# Designing a minibinder against AhpF

The target is bacterial AhpF, possibly a single domain of it.

Target sequence: MIQIDVPGFGELRLSHLVMDYNGTMACDGRLIDGVEALVRKVAQDLEVHVVTADTFGRVAQAVEGLPVSLHILGRKAQDLAKKEYVTTLGTSAVVSMGNGRNDGPMLKASRLGIALVQDEGASVTTLVSADIVCKEISHALALLLNPERLVATLRT

Starting binder sequence: NKLEEEIAMLKRLLKYLEKNLKYYKEEGKSDPDAREDYKYFKQDYKKTKKRLKKVQEKLKAAQAQ

Predicted complex (target, then binder):
């Protein structure tokens, strides 16, 4: 659990990290270098979930041996499916990460939404739905490992 | 309590998975992609049900001390 008070934003009591795979953890279907080590560190404090509508076997192979729960979303209405998943976990305990247009509802519903602007790009509607924007997945994961950065970024 | 919060979350997750199992079982009668999706939801359902049982046993043991 990550527990920290952010003046003007409120108390964070995070138990879950939910990430999209493509464009968030991966570029061109391949896991981004360095994500494995950071995910292992984050998984000591948070339950890590990877959500995808992509082919389960391909994503399962890519995250094999990582301390993550892989969840297949149905191939229809992915934006609503991602939102429903974080709501099922309990939105007040969720930090989520994404880049695509269908990540926007999930980021907005989550206690903390982090949008990533990496080589695959990011949807502007998703950026507007987020609380924080990062240029690299490594920086986003590092916010969770160094919660004082969350305070500095979000405080009023 | 952390164990009680996890039990509540897992119960919600089982209901979510049951809803998706019903949907994709019906869609799978005419859509091979939906049949594949059903298999993955069924795996998640079984895994989640086992996890719920384990957490309930942990809570019961902690309350008996």
């Amino acid at each position: 659990m990550i527990q920290i008070d952010v003046p003007g934003f409120g108390e964070l009591r995070l138990s879950h990290l939910v990430m999209d795979y493509n464009g968030t953890m991966a570029c061109d279907g391949r896991l981004i270098d360095g994500v494995e080590a950071l995910v292992r560190k984050v998984a000591q404090d948070l339950e890590v979930h990877v959500v995808t509508a992509d082919t389960f076997g391909r994503v399962a192979q890519a995250v094999e041996g990582l301390p993550v729960s892989l969840h297949i979303l149905g191939r229809k209405a992915q934006d609503l499916a991602k939102k429903e998943y974080v709501t099922t976990l309990g939105t007040s305990a969720v930090v989520s990460m994404g880049n695509g247009r269908n990540d926007g509802p999930m980021l907005k519903a989550s206690r903390l939404g982090i949008a990533l602007v990496q080589d695959e790009g990011a949807s502007v509607t998703t950026l507007v739905s987020a609380d924080i924007v990062c240029k690299e997945i490594s920086h986003a994961l590092a916010l969770l490992l160094n919660p004082e950065r969350l305070v500095a970024t979000l405080r009023t | 309590n952390k164990l009680e919060e996890e039990i509540a979350m897992l119960k919600r997750l089982l209901k979510y998975l049951e809803k998706n199992l019903k949907y994709y079982k019906e869609e799978g009668k005419s859509d091979p992609d939906a049949r594949e999706d059903y298999k993955y939801f069924k795996q998640d359902y079984k895994k989640t049900k086992k996890r719920l049982k384990k957490v309930q046993e942990k809570l019961k043991a902690a309350q008996a001390q």

Nothing here was tested at the bench: the structures and all effects on binding are a model's predictions.

## 1. Position 51

Problem: On the binder's second helix, Arg51 forms a salt bridge with the target's Glu47. What happens with tyrosine in place of Arg51?

Solution: Predicted affinity falls sharply, and the model finds no reliable binding pose. Tyrosine has no positive charge, so losing the ion pair is the likely cause. The starting design remains the incumbent, the best so far.

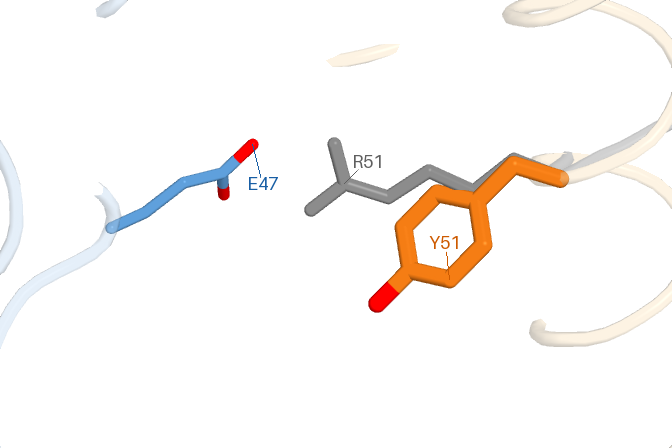
Tyrosine (orange) in place of Arg51 (gray), overlaid on the earlier pose beside target Glu47 (blue). Here and below, any dashes link polar atoms that lie close in one sampled model; the description keeps to bonds found in a majority of the models.

## 2. Positions 13 and 40

Problem: This design puts methionine in place of Leu13, which rests on target Thr88 from the first helix, and threonine in place of Tyr40, which touches target Phe56 and Ile72 from the second. Does the exchange pay?

Solution: Predicted binding is improved, making this the incumbent. Met13 reaches the target's Tyr85, Thr88 and Leu89, while Thr40 keeps only Ile72. Binder Tyr16 gains target His71, and binder Asn20 and Tyr24 gain target Lys76. Flexible methionine may fit the target helix better, though neither substitution is tested alone.

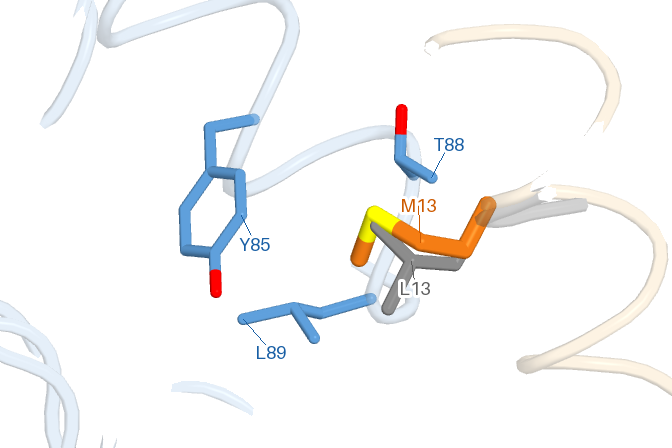
Methionine in place of Leu13, with target Tyr85, Thr88 and Leu89.

## 3. Positions 9, 19 and 33

Problem: Binder Met9 touches target Leu89, Lys19 pairs with target Glu84, and Asp33 lies against target Arg75, making a backbone hydrogen bond. How do tryptophan in place of Met9, arginine in place of Lys19 and glutamate in place of Asp33 fare?

Solution: The design ranks better and takes over. Trp9 spreads across the target's His16, Glu47, His49 and Leu89. Arg19 keeps its salt bridge, and Glu33 adds one to Arg75. The broad ring and extra ion pair may together outweigh a new drawback, binder Glu6 sitting near the like-charged target Glu47.

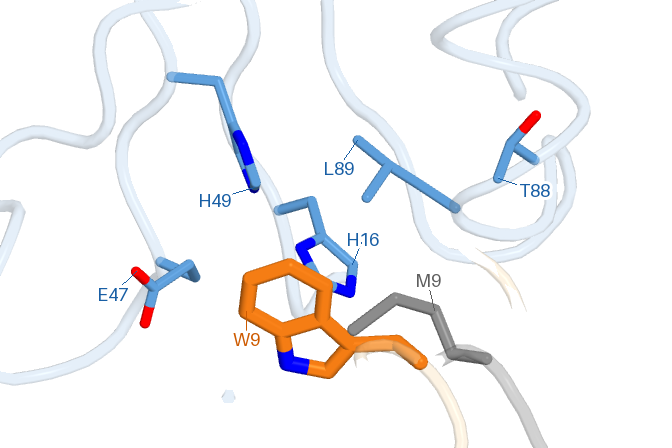
Tryptophan in place of Met9, with target His16, Glu47, His49 and Leu89.

## 4. Positions 12, 36 and 41

Problem: Binder Arg12 hydrogen-bonds to the backbone of target Thr88 and Leu89, Glu36 has no lasting contact, and Phe41 covers target His71 and Gly74. What follows from glutamine in place of Arg12, glycine in place of Glu36 and lysine in place of Phe41?

Solution: This is expected to be a much weaker binder, with no dependable pose. Shortening Arg12, loosening a helix with glycine or losing the ring could each be responsible.

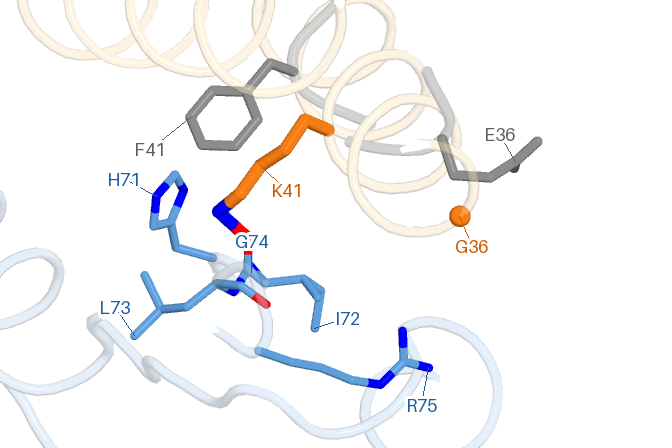
Lysine in place of Phe41 and glycine in place of Glu36, near target His71 through Arg75.

## 5. Position 23

Problem: Tyr23, on the binder's first helix, leans against target Lys76. Would aspartate in place of Tyr23 suit that neighbor?

Solution: Predicted binding is greatly reduced, and the pose becomes uncertain. Despite its complementary charge, aspartate may be too short to replace the ring's packing, and it is less favorable in a helix.

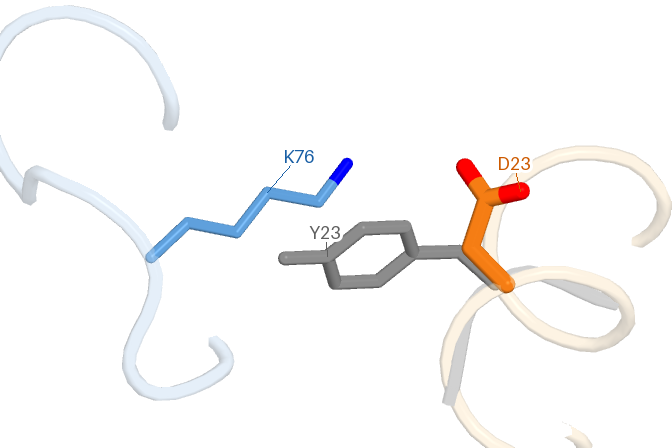
Aspartate in place of Tyr23, overlaid on the earlier pose beside target Lys76.

## 6. Position 36

Problem: Binder Glu36 makes no consistent contact with the target. What does arginine in place of Glu36 do?

Solution: Predicted binding is essentially unchanged, so the incumbent stays. Arg36 finds no steady partner either, which probably explains why reversing the charge matters little, although binder Asp37 stops packing against target Arg75.

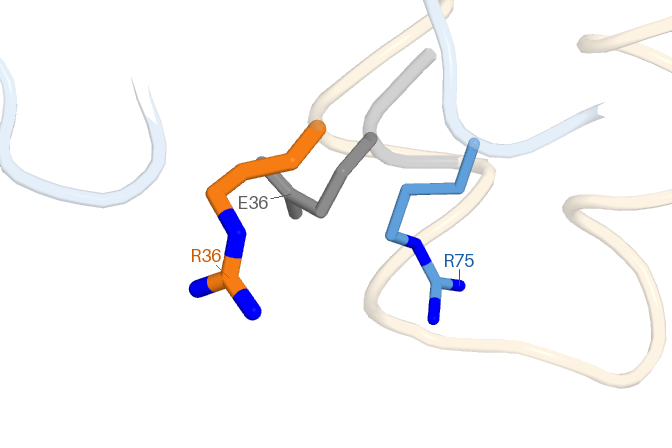
Arginine in place of Glu36, with target Arg75.

## 7. Positions 5, 13 and 41

Problem: Binder Glu5 grazes target Met1 and Ser15, Met13 sits on target Tyr85, Thr88 and Leu89, and Phe41 meets target His71 and Gly74. What comes of aspartate in place of Glu5, lysine in place of Met13 and glutamine in place of Phe41?

Solution: The design ranks far worse and cannot be placed with confidence. Putting polar side chains at two packing positions is a plausible cause, but the three effects cannot be separated.

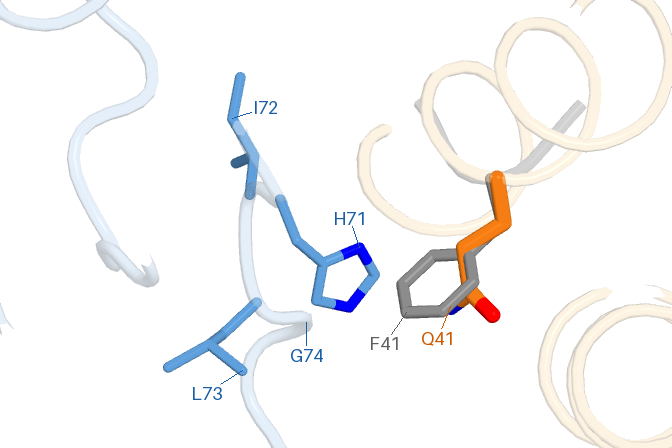
Glutamine in place of Phe41, overlaid on the earlier pose near target His71 and Gly74.

## 8. Positions 2 and 41

Problem: Binder Lys2 has no regular partner, while Phe41 lies against target His71 and Gly74. How does the binder respond to glutamate in place of Lys2 and tyrosine in place of Phe41?

Solution: Predicted affinity drops steeply, leaving no trustworthy pose. The known contacts do not explain this, and neither the charge reversal nor the added hydroxyl can be singled out.

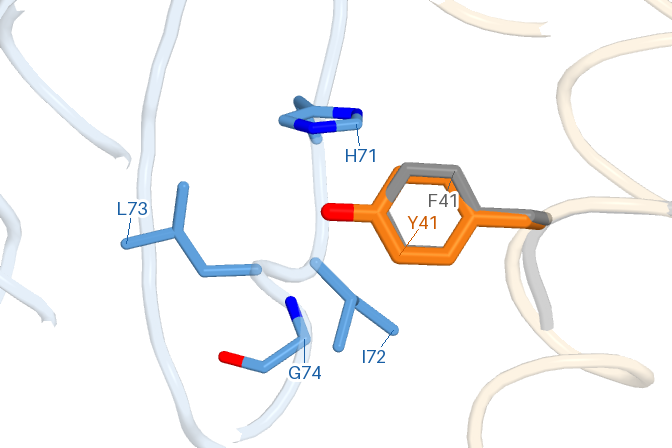
Tyrosine in place of Phe41, overlaid on the earlier pose near target His71, Ile72 and Gly74.

## 9. Positions 12 and 19

Problem: Binder Arg12 bonds to the target backbone at Thr88 and Leu89, and Arg19 pairs with target Glu84. What is the effect of serine in place of Arg12 and leucine in place of Arg19?

Solution: A far weaker binder is expected, and no convincing pose emerges. Serine probably cannot reach the backbone and leucine cannot form a salt bridge, so the first helix may lose two anchors at once.

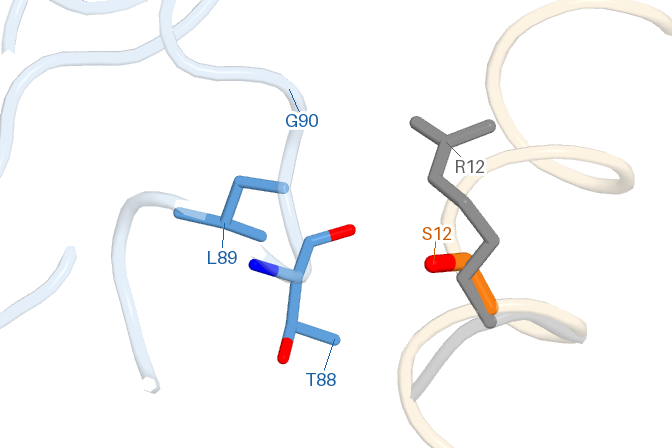
Serine in place of Arg12, overlaid on the earlier pose near target Thr88, Leu89 and Gly90.

## 10. Positions 5 and 16

Problem: Binder Glu5 only brushes target Met1 and Ser15. Tyr16 hydrogen-bonds to target His71 and nestles against it and Glu84, Tyr85 and Thr88. Where do aspartate in place of Glu5 and valine in place of Tyr16 lead?

Solution: Predicted binding is strongly reduced, with the pose unresolved. Valine lacks both the ring and the hydroxyl, making it the likelier cause, though Asp5 also appeared in design 7 and may contribute.

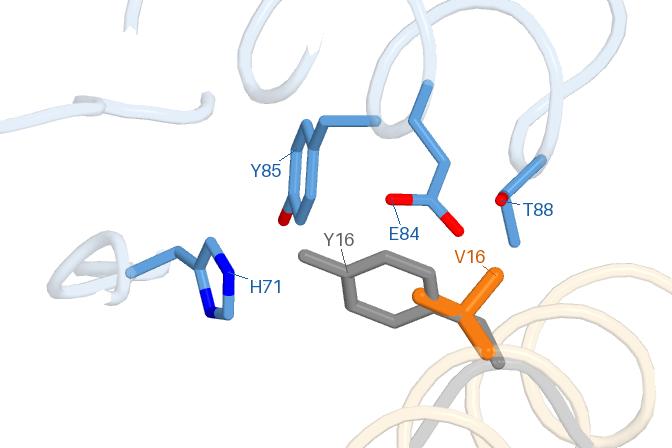
Valine in place of Tyr16, overlaid on the earlier pose among target His71, Glu84, Tyr85 and Thr88.

## 11. Position 37

Problem: Binder Asp37 touches target Gly74 and Arg75, forming a salt bridge and a backbone hydrogen bond with the arginine. How does leucine in place of Asp37 compare?

Solution: Predicted affinity rises, giving a new incumbent. Leu37 packs against target Thr55 and Arg75, and Asp31, in the binder's loop, picks up a salt bridge to Arg75. Binder Glu6 no longer crowds target Glu47, while binder Asn20 loses its bond to target Lys76. The site seems to favor nonpolar packing when other acids can serve the arginine.

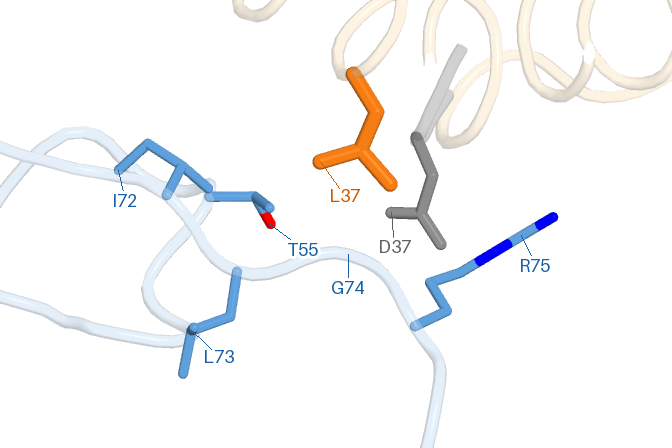
Leucine in place of Asp37, with target Thr55, Ile72 and Arg75.

## 12. Positions 9 and 31

Problem: Binder Trp9 spans target His16, Glu47, His49 and Leu89, and Asp31 pairs with target Arg75. What about tyrosine in place of Trp9 and serine in place of Asp31?

Solution: This design ranks much worse and lacks a credible pose. The smaller ring may cover too little surface, and serine gives up the ion pair; either could matter.

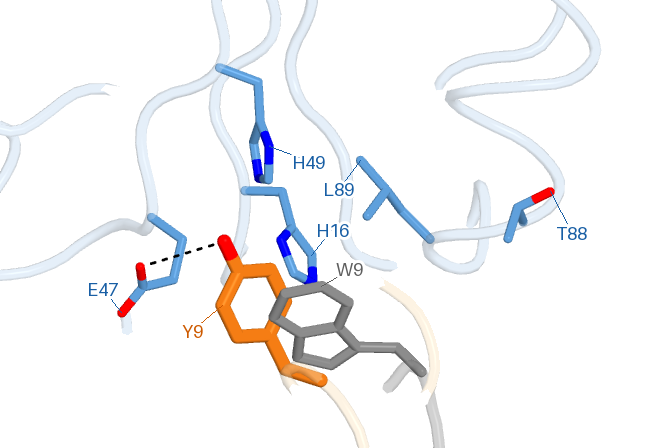
Tyrosine in place of Trp9, with target His16, Glu47, His49 and Leu89.

## 13. Position 12

Problem: Binder Arg12 still bonds to the backbone of target Thr88 and Leu89, at the end of a helix. What does threonine in place of Arg12 do on its own?

Solution: Predicted affinity falls a long way, and the model cannot settle on a pose. Arginine probably caps the exposed carbonyls at that helix end, a job for which threonine lacks the length and charge.

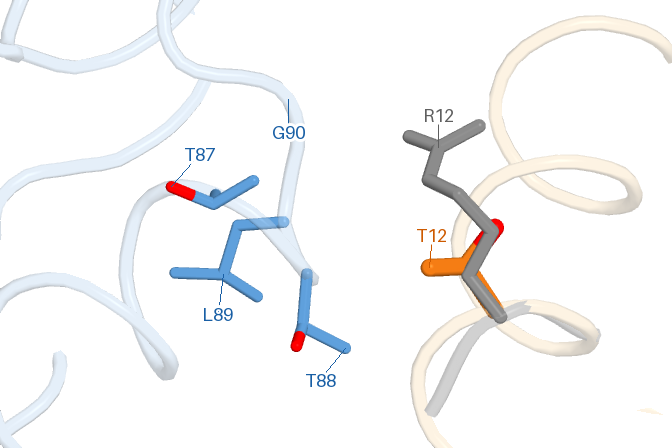
Threonine in place of Arg12, overlaid on the earlier pose near target Thr87 through Gly90.

## 14. Positions 12 and 37

Problem: Binder Arg12 holds that same stretch of backbone, and Leu37 touches target Thr55 and Arg75. How do lysine in place of Arg12 and phenylalanine in place of Leu37 perform?

Solution: Predicted binding is heavily reduced, with no reliable pose. Lysine keeps the charge but lacks arginine's forked set of hydrogen-bond donors. Phenylalanine may also be too bulky, so the cause remains open.

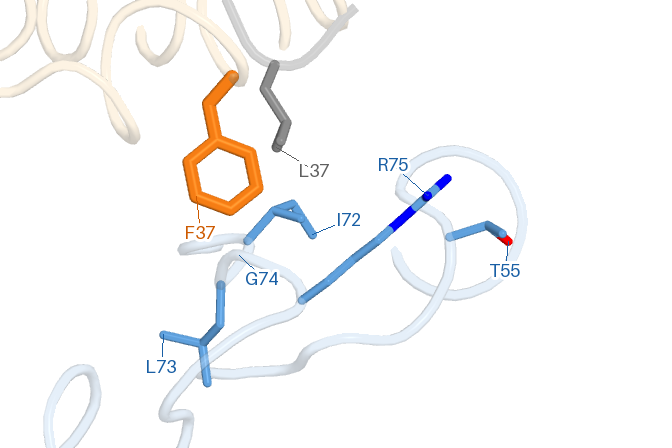
Phenylalanine in place of Leu37, with target Thr55, Ile72 and Arg75.

## 15. Positions 33 and 41

Problem: Binder Glu33 packs and pairs with target Arg75, and Phe41 rests on target His71 and Gly74. What results from tyrosine in place of both Glu33 and Phe41?

Solution: This is expected to be a stronger binder and becomes the incumbent. Tyr33 hydrogen-bonds to the backbone of target Asp54 and Leu73 and lies against Thr55, Gly74 and Arg75. Tyr41 keeps its packing on target His71 and hydrogen-bonds to it and to the Ile72 backbone. Binder Leu37 shifts from target Thr55 to Ile72, and binder Tyr24 loses target Gly74 and Arg75.

Rings that both pack and hydrogen-bond plausibly explain the gain. Tyr41 also appeared in design 8, however, so its value may depend on the accompanying residues.

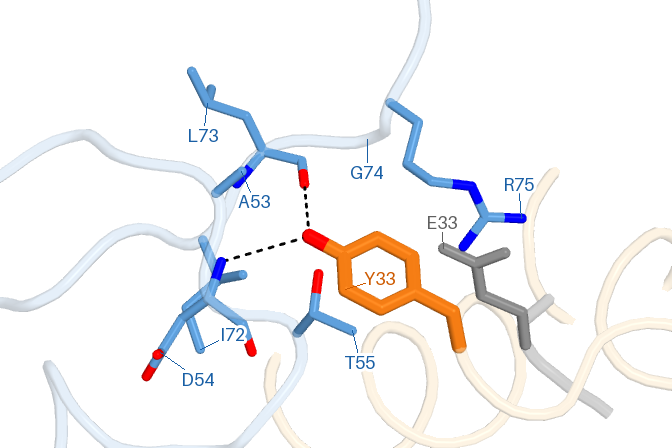
Tyrosine in place of Glu33, with target Asp54, Thr55, Leu73, Gly74 and Arg75.

## 16. Positions 33, 37 and 41

Problem: Binder Tyr33 bonds to the target backbone at Asp54 and Leu73, Leu37 touches target Ile72, and Tyr41 bonds to target His71 and Ile72. What happens with aspartate in place of both Tyr33 and Leu37, and phenylalanine in place of Tyr41?

Solution: The design ranks worse, so the incumbent stands. Both aspartates engage target Arg75, Asp37 through a salt bridge, and Phe41 packs against target His71 and Gly74. The tyrosines' hydrogen bonds vanish, as do salt bridges from binder Asp31 to target Arg75 and binder Glu5 to target Arg13. Concentrating on one arginine seems a poor trade for that wider network.

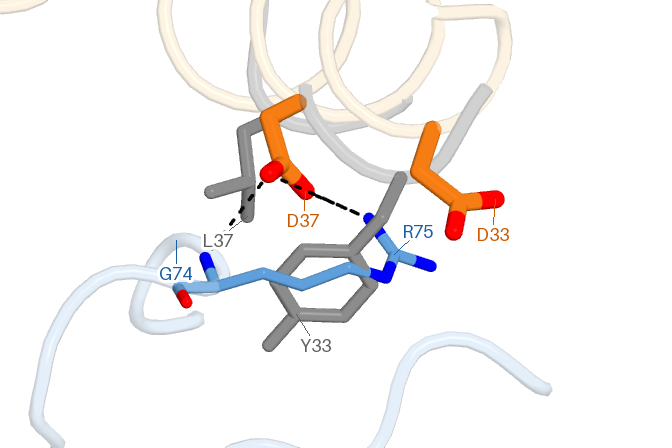
Aspartate in place of Tyr33 and Leu37, with the previous binder overlaid on the new pose beside target Gly74 and Arg75.

## What this target wants

Design 15 is the best overall, with a confidently modelled interface and predicted binding far better than at the start. It carries forward Trp9, Met13, Arg19, Tyr33, Leu37, Thr40 and Tyr41.

Final binder sequence: NKLEEEIAWLKRMLKYLERNLKYYKEEGKSDPYARELYKTYKQDYKKTKKRLKKVQEKLKAAQAQ

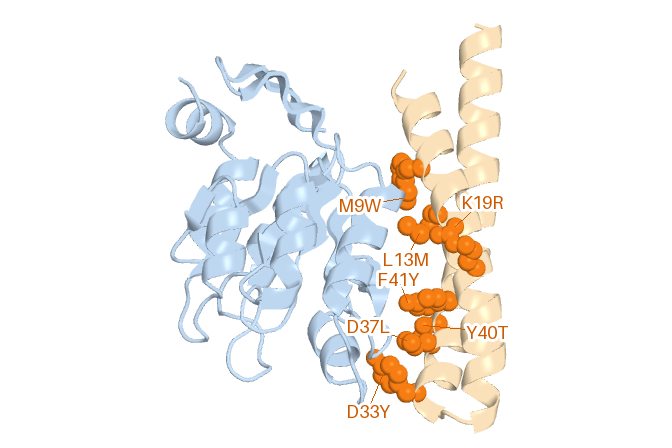
The final complex, with the target pale blue, the binder pale orange and side chains that differ from the start as orange spheres.

On the binder's first helix, the predictions favor large packing residues: Trp9 over target His16, Glu47 and Leu89, Met13 against target Tyr85, Thr88 and Leu89, and Tyr16 between that target helix and His71. Arg12 appears to cap the helix, and every design replacing it ranks far worse.

On the second helix, they favor tyrosines at 33 and 41 that hydrogen-bond to the target backbone, with leucine at 37 against target Ile72. Around these, binder Glu5, Arg19, Asp31 and Arg51 pair with target Arg13, Glu84, Arg75 and Glu47, respectively.

The predictions argue against tyrosine at 51, aspartate at 23 and, less certainly because those substitutions came in groups, small or polar replacements for the packing residues. They also caution against trading broad packing and hydrogen bonding for more acids around target Arg75.